Designing a nanobody against restriction endonuclease subunit S

The target is restriction endonuclease subunit S from Bacteroidaceae, or possibly one domain of it.

Target sequence: MGKPNVRIAECLECTSSTLQESEVSEVGTYPVYGANGIVGYLDSYNTSDEAIIYIVKDGSGVGSVAYVKGRCSATGTLNILTAQKDYSLQFLYYLLKVFNYDPYKTGMAIPHIYFKDYGKTKIFCPSYNVQLLYARMLVAIDTKLLTEEKYLYRLNCQKQYLLRQMFI

The binder is a 115-residue nanobody (VHH), numbered sequentially along its chain rather than by an antibody scheme.

Starting sequence: QVQLVESGGGLVQAGGSLRLSCAASGFTLSIINMAWYRQAPGKEREWVAAIIPKTGKLKYADSVKGRFTISRDNAKNTVYLQMNSLKPEDTAVYYCYVEAKEPYWGQGTQVTVSA

Here is the predicted structure of the unmutated complex.
Amino acid sequence: MGKPNVRIAECLECTSSTLQESEVSEVGTYPVYGANGIVGYLDSYNTSDEAIIYIVKDGSGVGSVAYVKGRCSATGTLNILTAQKDYSLQFLYYLLKVFNYDPYKTGMAIPHIYFKDYGKTKIFCPSYNVQLLYARMLVAIDTKLLTEEKYLYRLNCQKQYLLRQMFI
Amino acid sequence: QVQLVESGGGLVQAGGSLRLSCAASGFTLSIINMAWYRQAPGKEREWVAAIIPKTGKLKYADSVKGRFTISRDNAKNTVYLQMNSLKPEDTAVYYCYVEAKEPYWGQGTQVTVSA
Repeated sequence: MGKPNVRIAECLECTSSTLQESEVSEVGTYPVYGANGIVGYLDSYNTSDEAIIYIVKDGSGVGSVAYVKGRCSATGTLNILTAQKDYSLQFLYYLLKVFNYDPYKTGMAIPHIYFKDYGKTKIFCPSYNVQLLYARMLVAIDTKLLTEEKYLYRLNCQKQYLLRQMFI
Repeated sequence: QVQLVESGGGLVQAGGSLRLSCAASGFTLSIINMAWYRQAPGKEREWVAAIIPKTGKLKYADSVKGRFTISRDNAKNTVYLQMNSLKPEDTAVYYCYVEAKEPYWGQGTQVTVSA
């Protein structure tokens, strides 16, 4: 754990979209993401990289962060974040997952955050190779968590099946 | 547990037919989209056909309209892709896809169409 050494805006570039949910299709080659996940599809995309981070900038889910691989589009409810040179997007995703957005929230009834505000915050970024190492470790932990959740779900299904066989 | 199990791929001569199956289990969430995608070597994965369960609508990519038919057996929770009049351009790994709260992908099944 080192001292903060770089602003979020120096690690990430933020873009936004004017794409509305009403413009997306039920089917298509590329997913379109909104505040609550996939909202539809298009045969075009508005991202330029193989992966992006998106963050919900408005509403009750503000500050929710996702890491998405592959070409896609984002609606206007999201900030699209891509990594600057020498920064790992996946490392920064995990950092943003634990980042406290509360100081940057504005609006009384419907909270908002702006990249111009939270982007000024200094964070600690180690060397690029260490960023990759941390990202790999965290991905491995997430993979194991997902596996354990699937196993727990499977056990619950087995339990429900046995209960039905024994008493119904 | 969500599972997607694909079958029915293989080698077939041009003009032939194959029927792909995808058995879906463990879905307790509302399914928004059930679809087939394919990916040819060196190309991006592309959408092929879909069922929209809420409306029952069937949709097809232009490249497969009139040749492919998507269908669903609700009793078996299985989605099919009947592929007729196959062309070498249809050679690809075919993926079963289900969108509910999150996207779910099958492991893929190879379809190879020889000239």

The target's site combines a helical stretch from L146 to Q158 with a patch of strands and loops that includes E26 to Y30, I38, Y41 and R71. All structures and outcomes here are predictions, with no affinity measurements behind them. Each mutant is built on, and compared with, the current lead, meaning the best design so far. Edits always refer to the binder.

1. In CDR1, N33 hydrogen-bonds to the backbone of target E26. What does N33M do? The edit is predicted to be advantageous, and this mutant becomes the current lead. Methionine gives up the hydrogen bond and rests against target Y41. Its flexible, nonpolar side chain probably gains more from the aromatic ring than asparagine did from a bond that water can also supply.

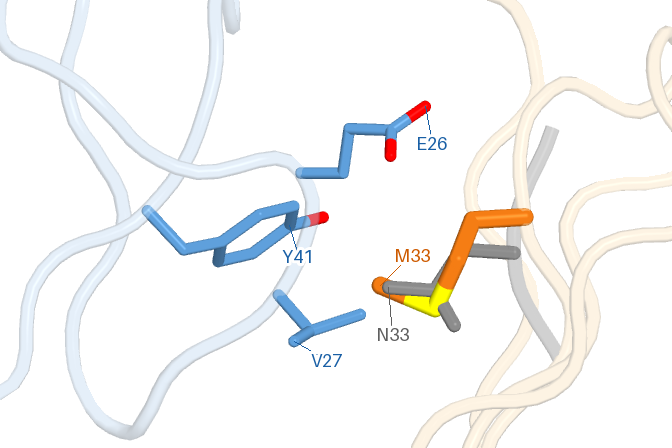
N33M near target E26, V27 and Y41, with the old side chain in gray, the new one in orange and target residues in blue. The close-ups each come from a single predicted structure, whose polar contacts are dashed; the text follows the consensus of the predictions, so the two can differ.

2. M33 lies against target Y41, and I52 in CDR2 against target E26. How does M33R with I52K fare? The pair is predicted to be severely damaging, and no reliable binding pose emerges. Replacing two nonpolar contacts with long, charged side chains may be costly even beside a glutamate, but neither edit can be blamed individually.

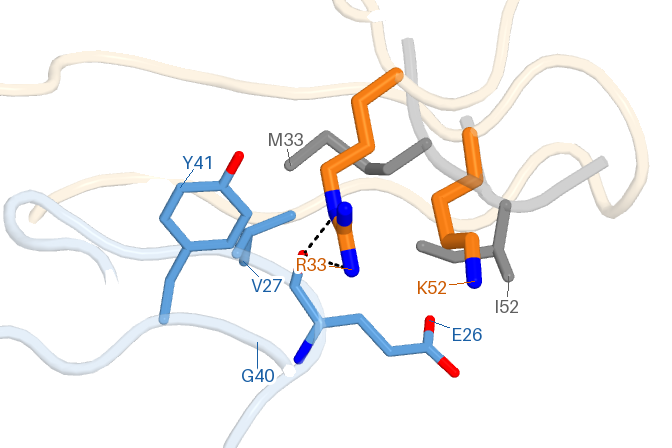
M33R and I52K with target E26, V27, G40 and Y41.

3. The backbone of G26 in CDR1 hydrogen-bonds to target Y153, while E102 in CDR3 has no lasting contact. What follows from G26N with E102F? This mutant is predicted to be highly advantageous and takes over as the current lead. N26 only grazes target R154, but F102 settles against target L146, E149, K150 and Y153. The pose shifts, bringing binder L29 and K101 onto Y153, while binder Q1 leaves K150 and E99 leaves I38. Burial of the phenyl ring against the helix is a plausible cause, although this mutant does not separate the edits.

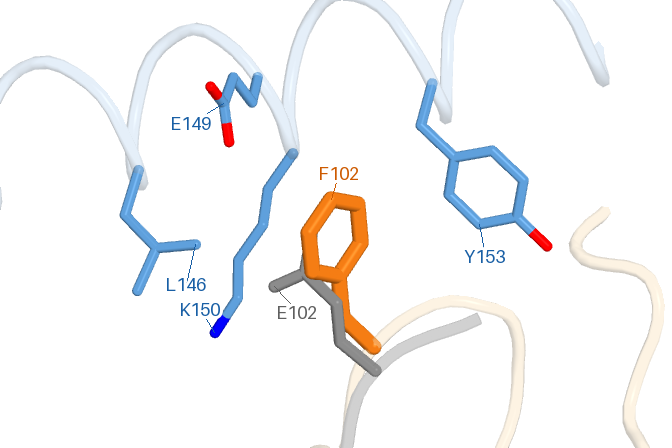
E102F with target L146, E149, K150 and Y153, the old binder overlaid on the new pose.

4. T28 in CDR1 touches target Y161, and F102 sits against the helix. What is the effect of T28P with F102L? Together they are predicted to be very damaging, leaving no dependable model of the complex. Leucine lacks the ring's broad, flat face, and proline constrains the loop backbone, so either could be responsible.

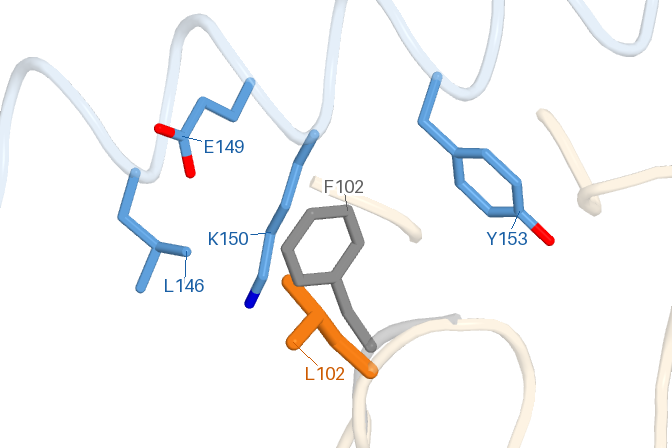
F102L with target L146, E149, K150 and Y153, the mutant overlaid on the earlier design's pose.

5. In CDR3, A100 just brushes target Y153, and P103 does the same to target K150. How do A100S and P103E perform? They are predicted to be advantageous, and both pass into the current lead. S100 hydrogen-bonds to Y153, while E103 lies against target I38 and forms a backbone-mediated hydrogen bond with K150. Turning marginal contacts into specific ones likely helps, though each edit's share is unknown.

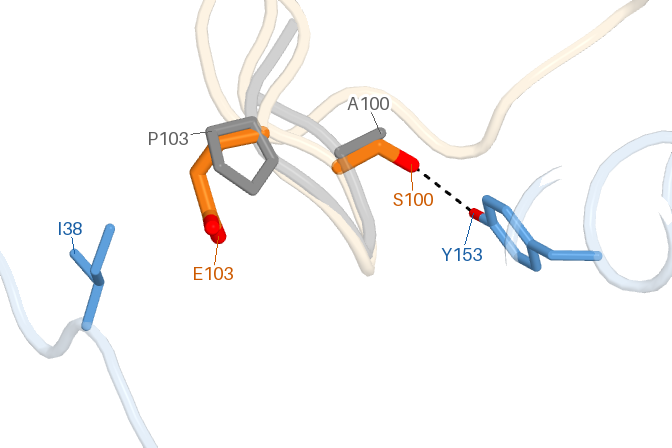
P103E and A100S with target I38 and Y153.

6. I32 in CDR1 makes no regular contact, and K101 in CDR3 leans on target Y153. What comes of I32L with K101R? The combination is predicted to be damaging. L32 stays clear of the target and R101 still meets Y153, so the contacts do not explain the decline.

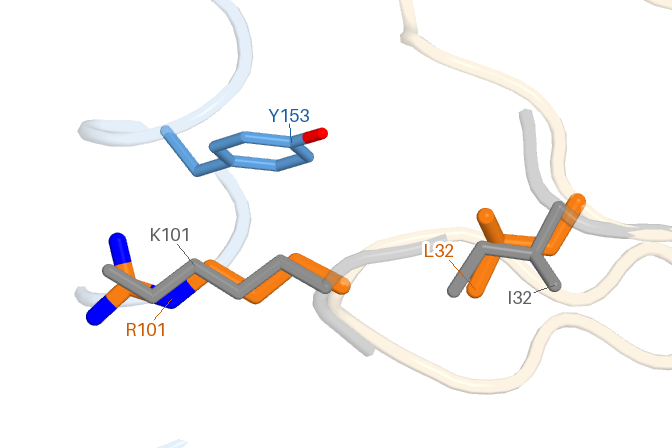
K101R and I32L with target Y153.

7. S30 in CDR1 lightly touches target Y153 and C157, and F102 lies along the helix. Where does S30G with F102L leave the design? The change is predicted to be severely damaging, with no trustworthy pose. Glycine might loosen CDR1, but F102L has now given this result with two different partners, which makes it the likelier cause.

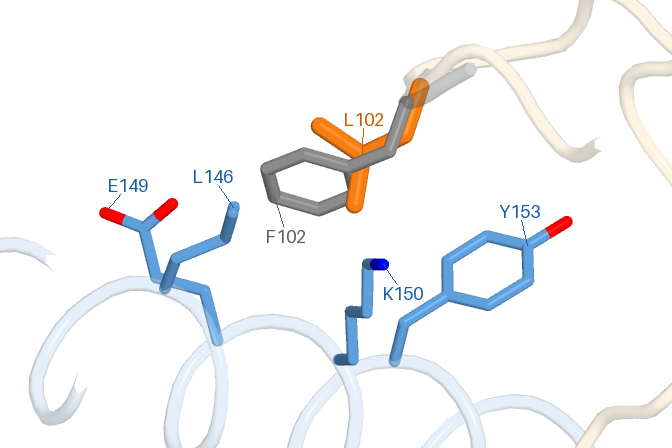
F102L with target L146, E149, K150 and Y153.

8. L29 in CDR1 and F102 both contact target Y153, with F102 also covering L146, E149 and K150. What happens with L29T and F102Y? This mutant is predicted to be strongly damaging. Y102 meets the same helix residues, and the binder's T29 reaches Y153 and C157. However, binder S100 loses its hydrogen bond to Y153, and E99 no longer nestles against target Y41. The extra hydroxyl at 102 or the smaller, more polar residue at 29 may disturb how CDR3 sits.

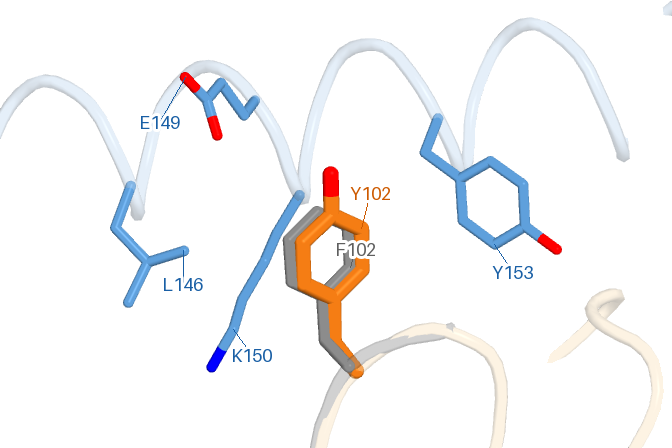
F102Y with target L146, E149, K150 and Y153.

9. E99 in CDR3 lies against target Y41 and hydrogen-bonds to it, while F102 contacts the helix. How does the design respond to E99R with F102E? The edits are predicted to be very damaging. R99 touches target I38 and Y41 and bonds to the I38 backbone, but E102 finds no stable partner. The pose moves, and although binder Q1 regains target K150, binder L29, S100 and K101 all lose Y153. Glutamate probably cannot replace the ring's nonpolar surface, and the charge reversal at 99 may also contribute.

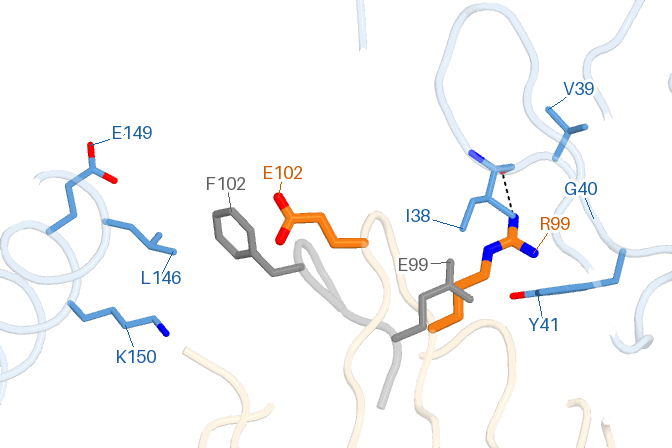
E99R and F102E with target I38, Y41, L146, E149 and K150.

10. F102 spans target L146, E149, K150 and Y153. What does F102N do on its own? It is predicted to be severely damaging. Asparagine keeps no consistent hold on the helix, and the binder repositions. E103 gains a hydrogen bond to target Y33, but binder L29, S100 and K101 part from Y153. This single edit shows how much the modelled interface depends on position 102, where the ring appears to hold neighboring contacts in place.

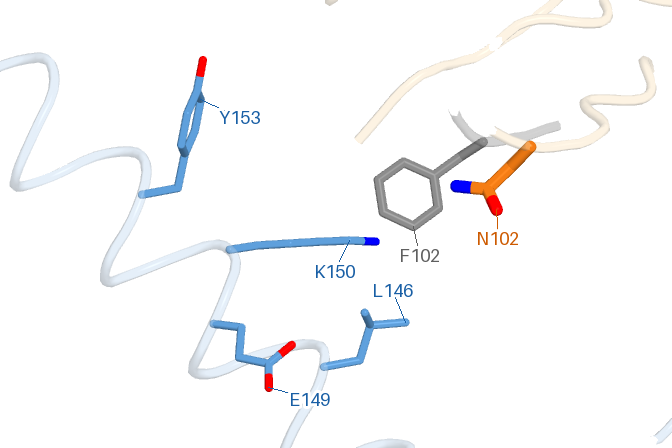
F102N with target L146, E149, K150 and Y153.

11. S30 skims target Y153 and C157, and K101 rests on Y153. What is the result of S30N with K101R? The pair is predicted to be tolerated, with no clear gain, so the current lead stands. Both new residues reproduce the old contacts. Arginine, like lysine, can lay a long side chain across a tyrosine ring, which may explain why little changes.

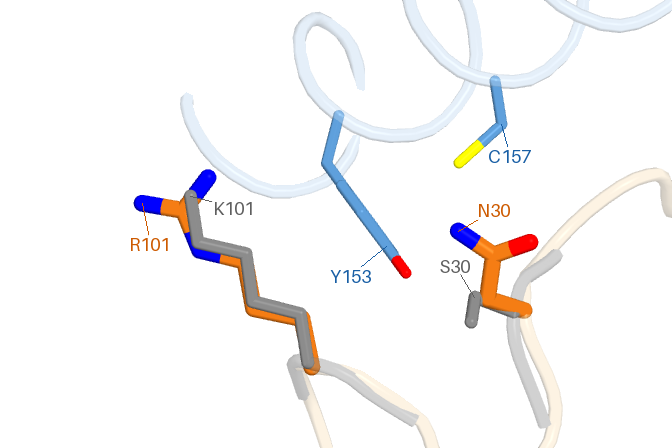
S30N and K101R with target Y153 and C157.

12. F27 in CDR1 has no persistent target contact, whereas Y97 in CDR3 both presses against target Y41 and hydrogen-bonds to it. How do F27M and Y97I fare? They are predicted to be highly damaging. M27 grazes target Y153, and I97 loses Y41. In a shifted pose, binder Q1 and Q3 reach the helix, but binder L29 and S100 leave Y153, and W47 loses a backbone hydrogen bond with target T29. Isoleucine offers neither tyrosine's ring nor its hydroxyl, and F27M could also alter the shape of CDR1.

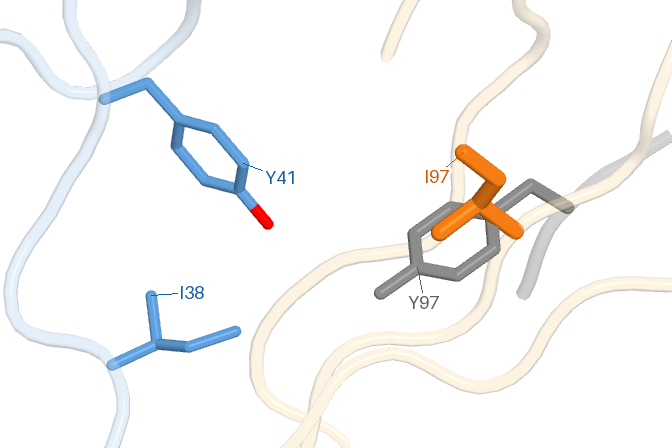
Y97I with target I38 and Y41.

13. In CDR3, K101 touches target Y153 and Y104 touches target K150. What do K101F and Y104W bring? The mutant is predicted to be strongly damaging. F101 keeps Y153, W104 spreads over K150, Y153 and R154, and binder V2 and T28 add helix contacts. Yet binder Y97 and E99 no longer fit snugly against target Y41, nor binder Y37 against target T29. Added bulk at the helix may lever the binder away from the other half of the site.

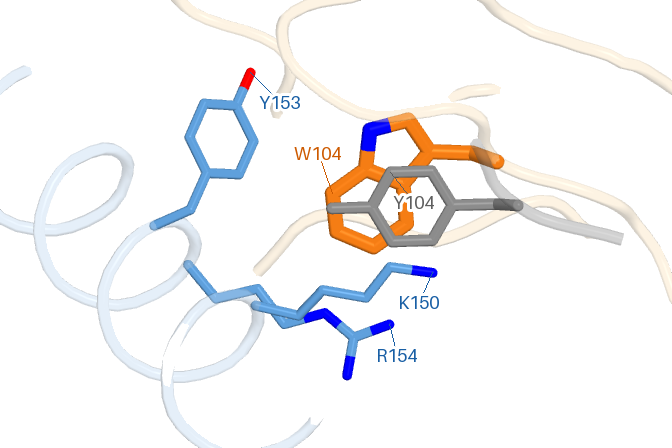
Y104W with target K150, Y153 and R154.

14. F27 does not regularly meet the target, and Y104 lies against target K150. What follows from F27E with Y104H? These edits are predicted to be very damaging. Neither new residue holds a contact, and binder S100 loses its bond to target Y153, although binder T28 reaches target Q158 and Y161. Histidine may be too small to cover K150, and a charge at 27 may disrupt a position that often supports CDR1 from within.

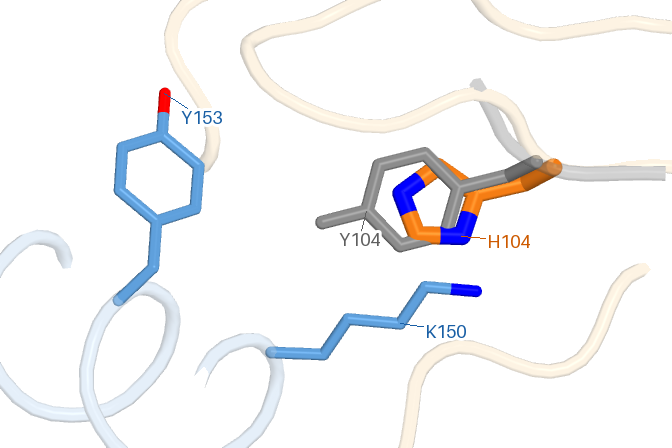
Y104H with target K150 and Y153.

15. S100 hydrogen-bonds to target Y153, while F27 stays out of the interface. How does F27L with S100G compare? It is predicted to be damaging. Neither L27 nor G100 engages the target. Glycine removes the hydroxyl and makes the loop more flexible, which could account for the loss, though F27L may play a part.

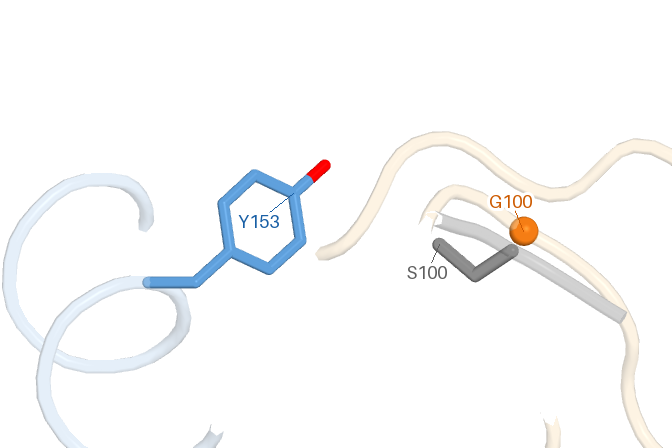
S100G with target Y153.

16. Y97 engages target Y41, and Y104 rests on target K150. What is the effect of Y97A with Y104E? The pair is predicted to be severely damaging. E104 forms a salt bridge with target R154, but A97 contacts nothing consistently. The pose shifts, with binder N26 and T28 reaching target Q158 and R164, while binder L29, M33 and Y37 lose target Y153, Y41 and T29, respectively. A surface salt bridge seems poor compensation for two aromatic side chains.

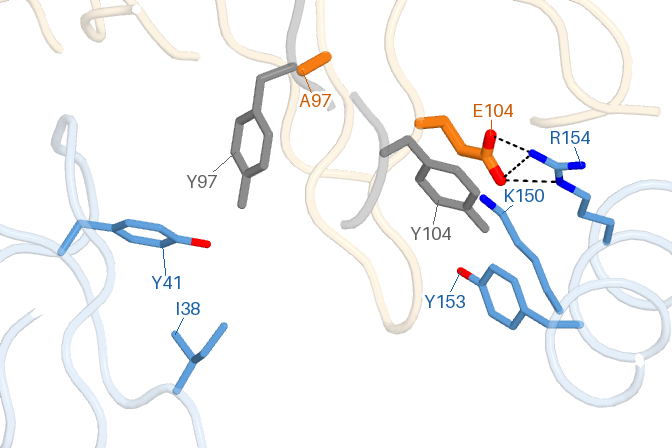
Y104E and Y97A with target I38, Y41, K150, Y153 and R154.

17. I32 has no lasting contact with the target. What does I32L do alone? It is predicted to be tolerated, and the current lead is unchanged. Leucine is similar in size and chemistry and likewise stays off the target. Since K101R is also tolerated alongside S30N, the decline in mutant 6 cannot be pinned on either of its edits.

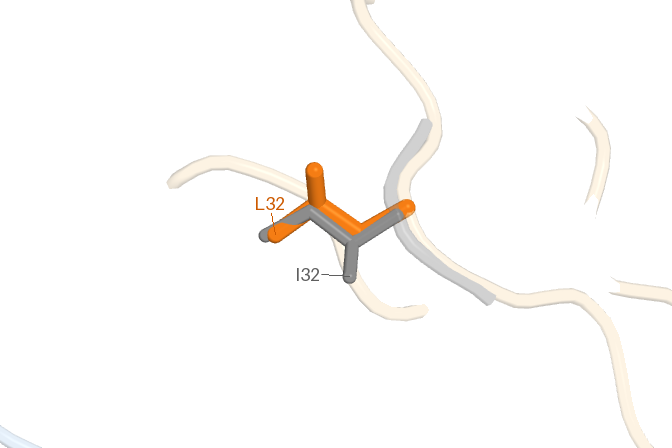
I32L, with no target residue close enough to be drawn.

18. N26 in CDR1 has no firm contact in the current lead, and Y97 is bonded to target Y41. How do N26Y and Y97A perform? They are predicted to be highly damaging. The binder's Y26 reaches target Q158, but A97 loses Y41, and binder E99 and Y37 loosen from target Y41 and T29. Every mutant lacking Y97 falls sharply, which implicates its loss, although each carries a second edit.

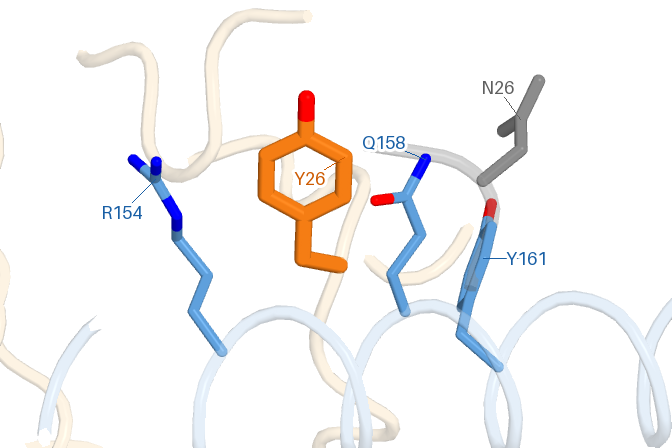
N26Y with target R154, Q158 and Y161, the old binder overlaid on the new pose.

The best design overall is mutant 5, which carries G26N, N33M, A100S, E102F and P103E. It is predicted to be a large improvement on the start, and its interface is modelled with confidence.

Final sequence: QVQLVESGGGLVQAGGSLRLSCAASNFTLSIIMMAWYRQAPGKEREWVAAIIPKTGKLKYADSVKGRFTISRDNAKNTVYLQMNSLKPEDTAVYYCYVESKFEYWGQGTQVTVSA

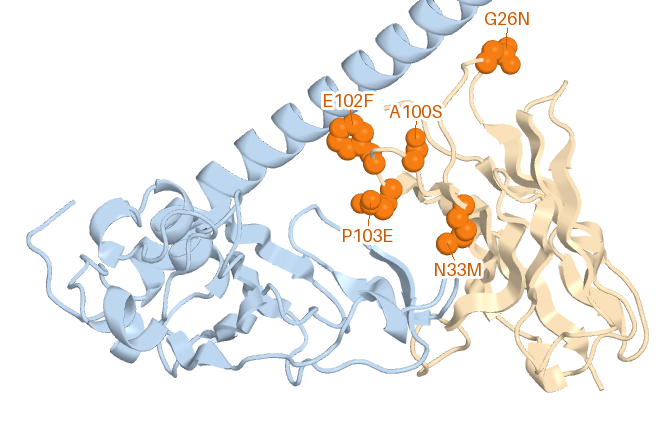
The final complex, with the target in pale blue, the binder in pale orange and side chains that differ from the start as orange spheres.

The predictions favor a binder that holds both halves of the site at once. At the helix, they favor phenylalanine at binder position 102, against target L146, E149, K150 and Y153. Around it, binder L29 and a long side chain at 101, lysine or possibly arginine, meet Y153. A small hydroxyl-bearing residue at 100 bonds to Y153, and tyrosine at 104 covers K150.

Target Y41 is best served by the binder's nonpolar M33 together with Y97 and E99, which add hydrogen bonds, while E103 contacts target I38. Binder Y37, E44, W47 and K59 are never edited, so their preferences are unknown, but they engage target E26 to Y30 and supply salt bridges to E26 and R71.

The predictions weigh against a small polar residue at 102. With less certainty, because the edits come in pairs, they also discourage leucine, tyrosine or glutamate there, replacing F27, Y97 or Y104, adding positive charges at 33 and 52, and placing bulkier aromatics at 101 and 104. Above all, they disfavor gaining contacts at the edge of the site at the expense of target Y41 or Y153.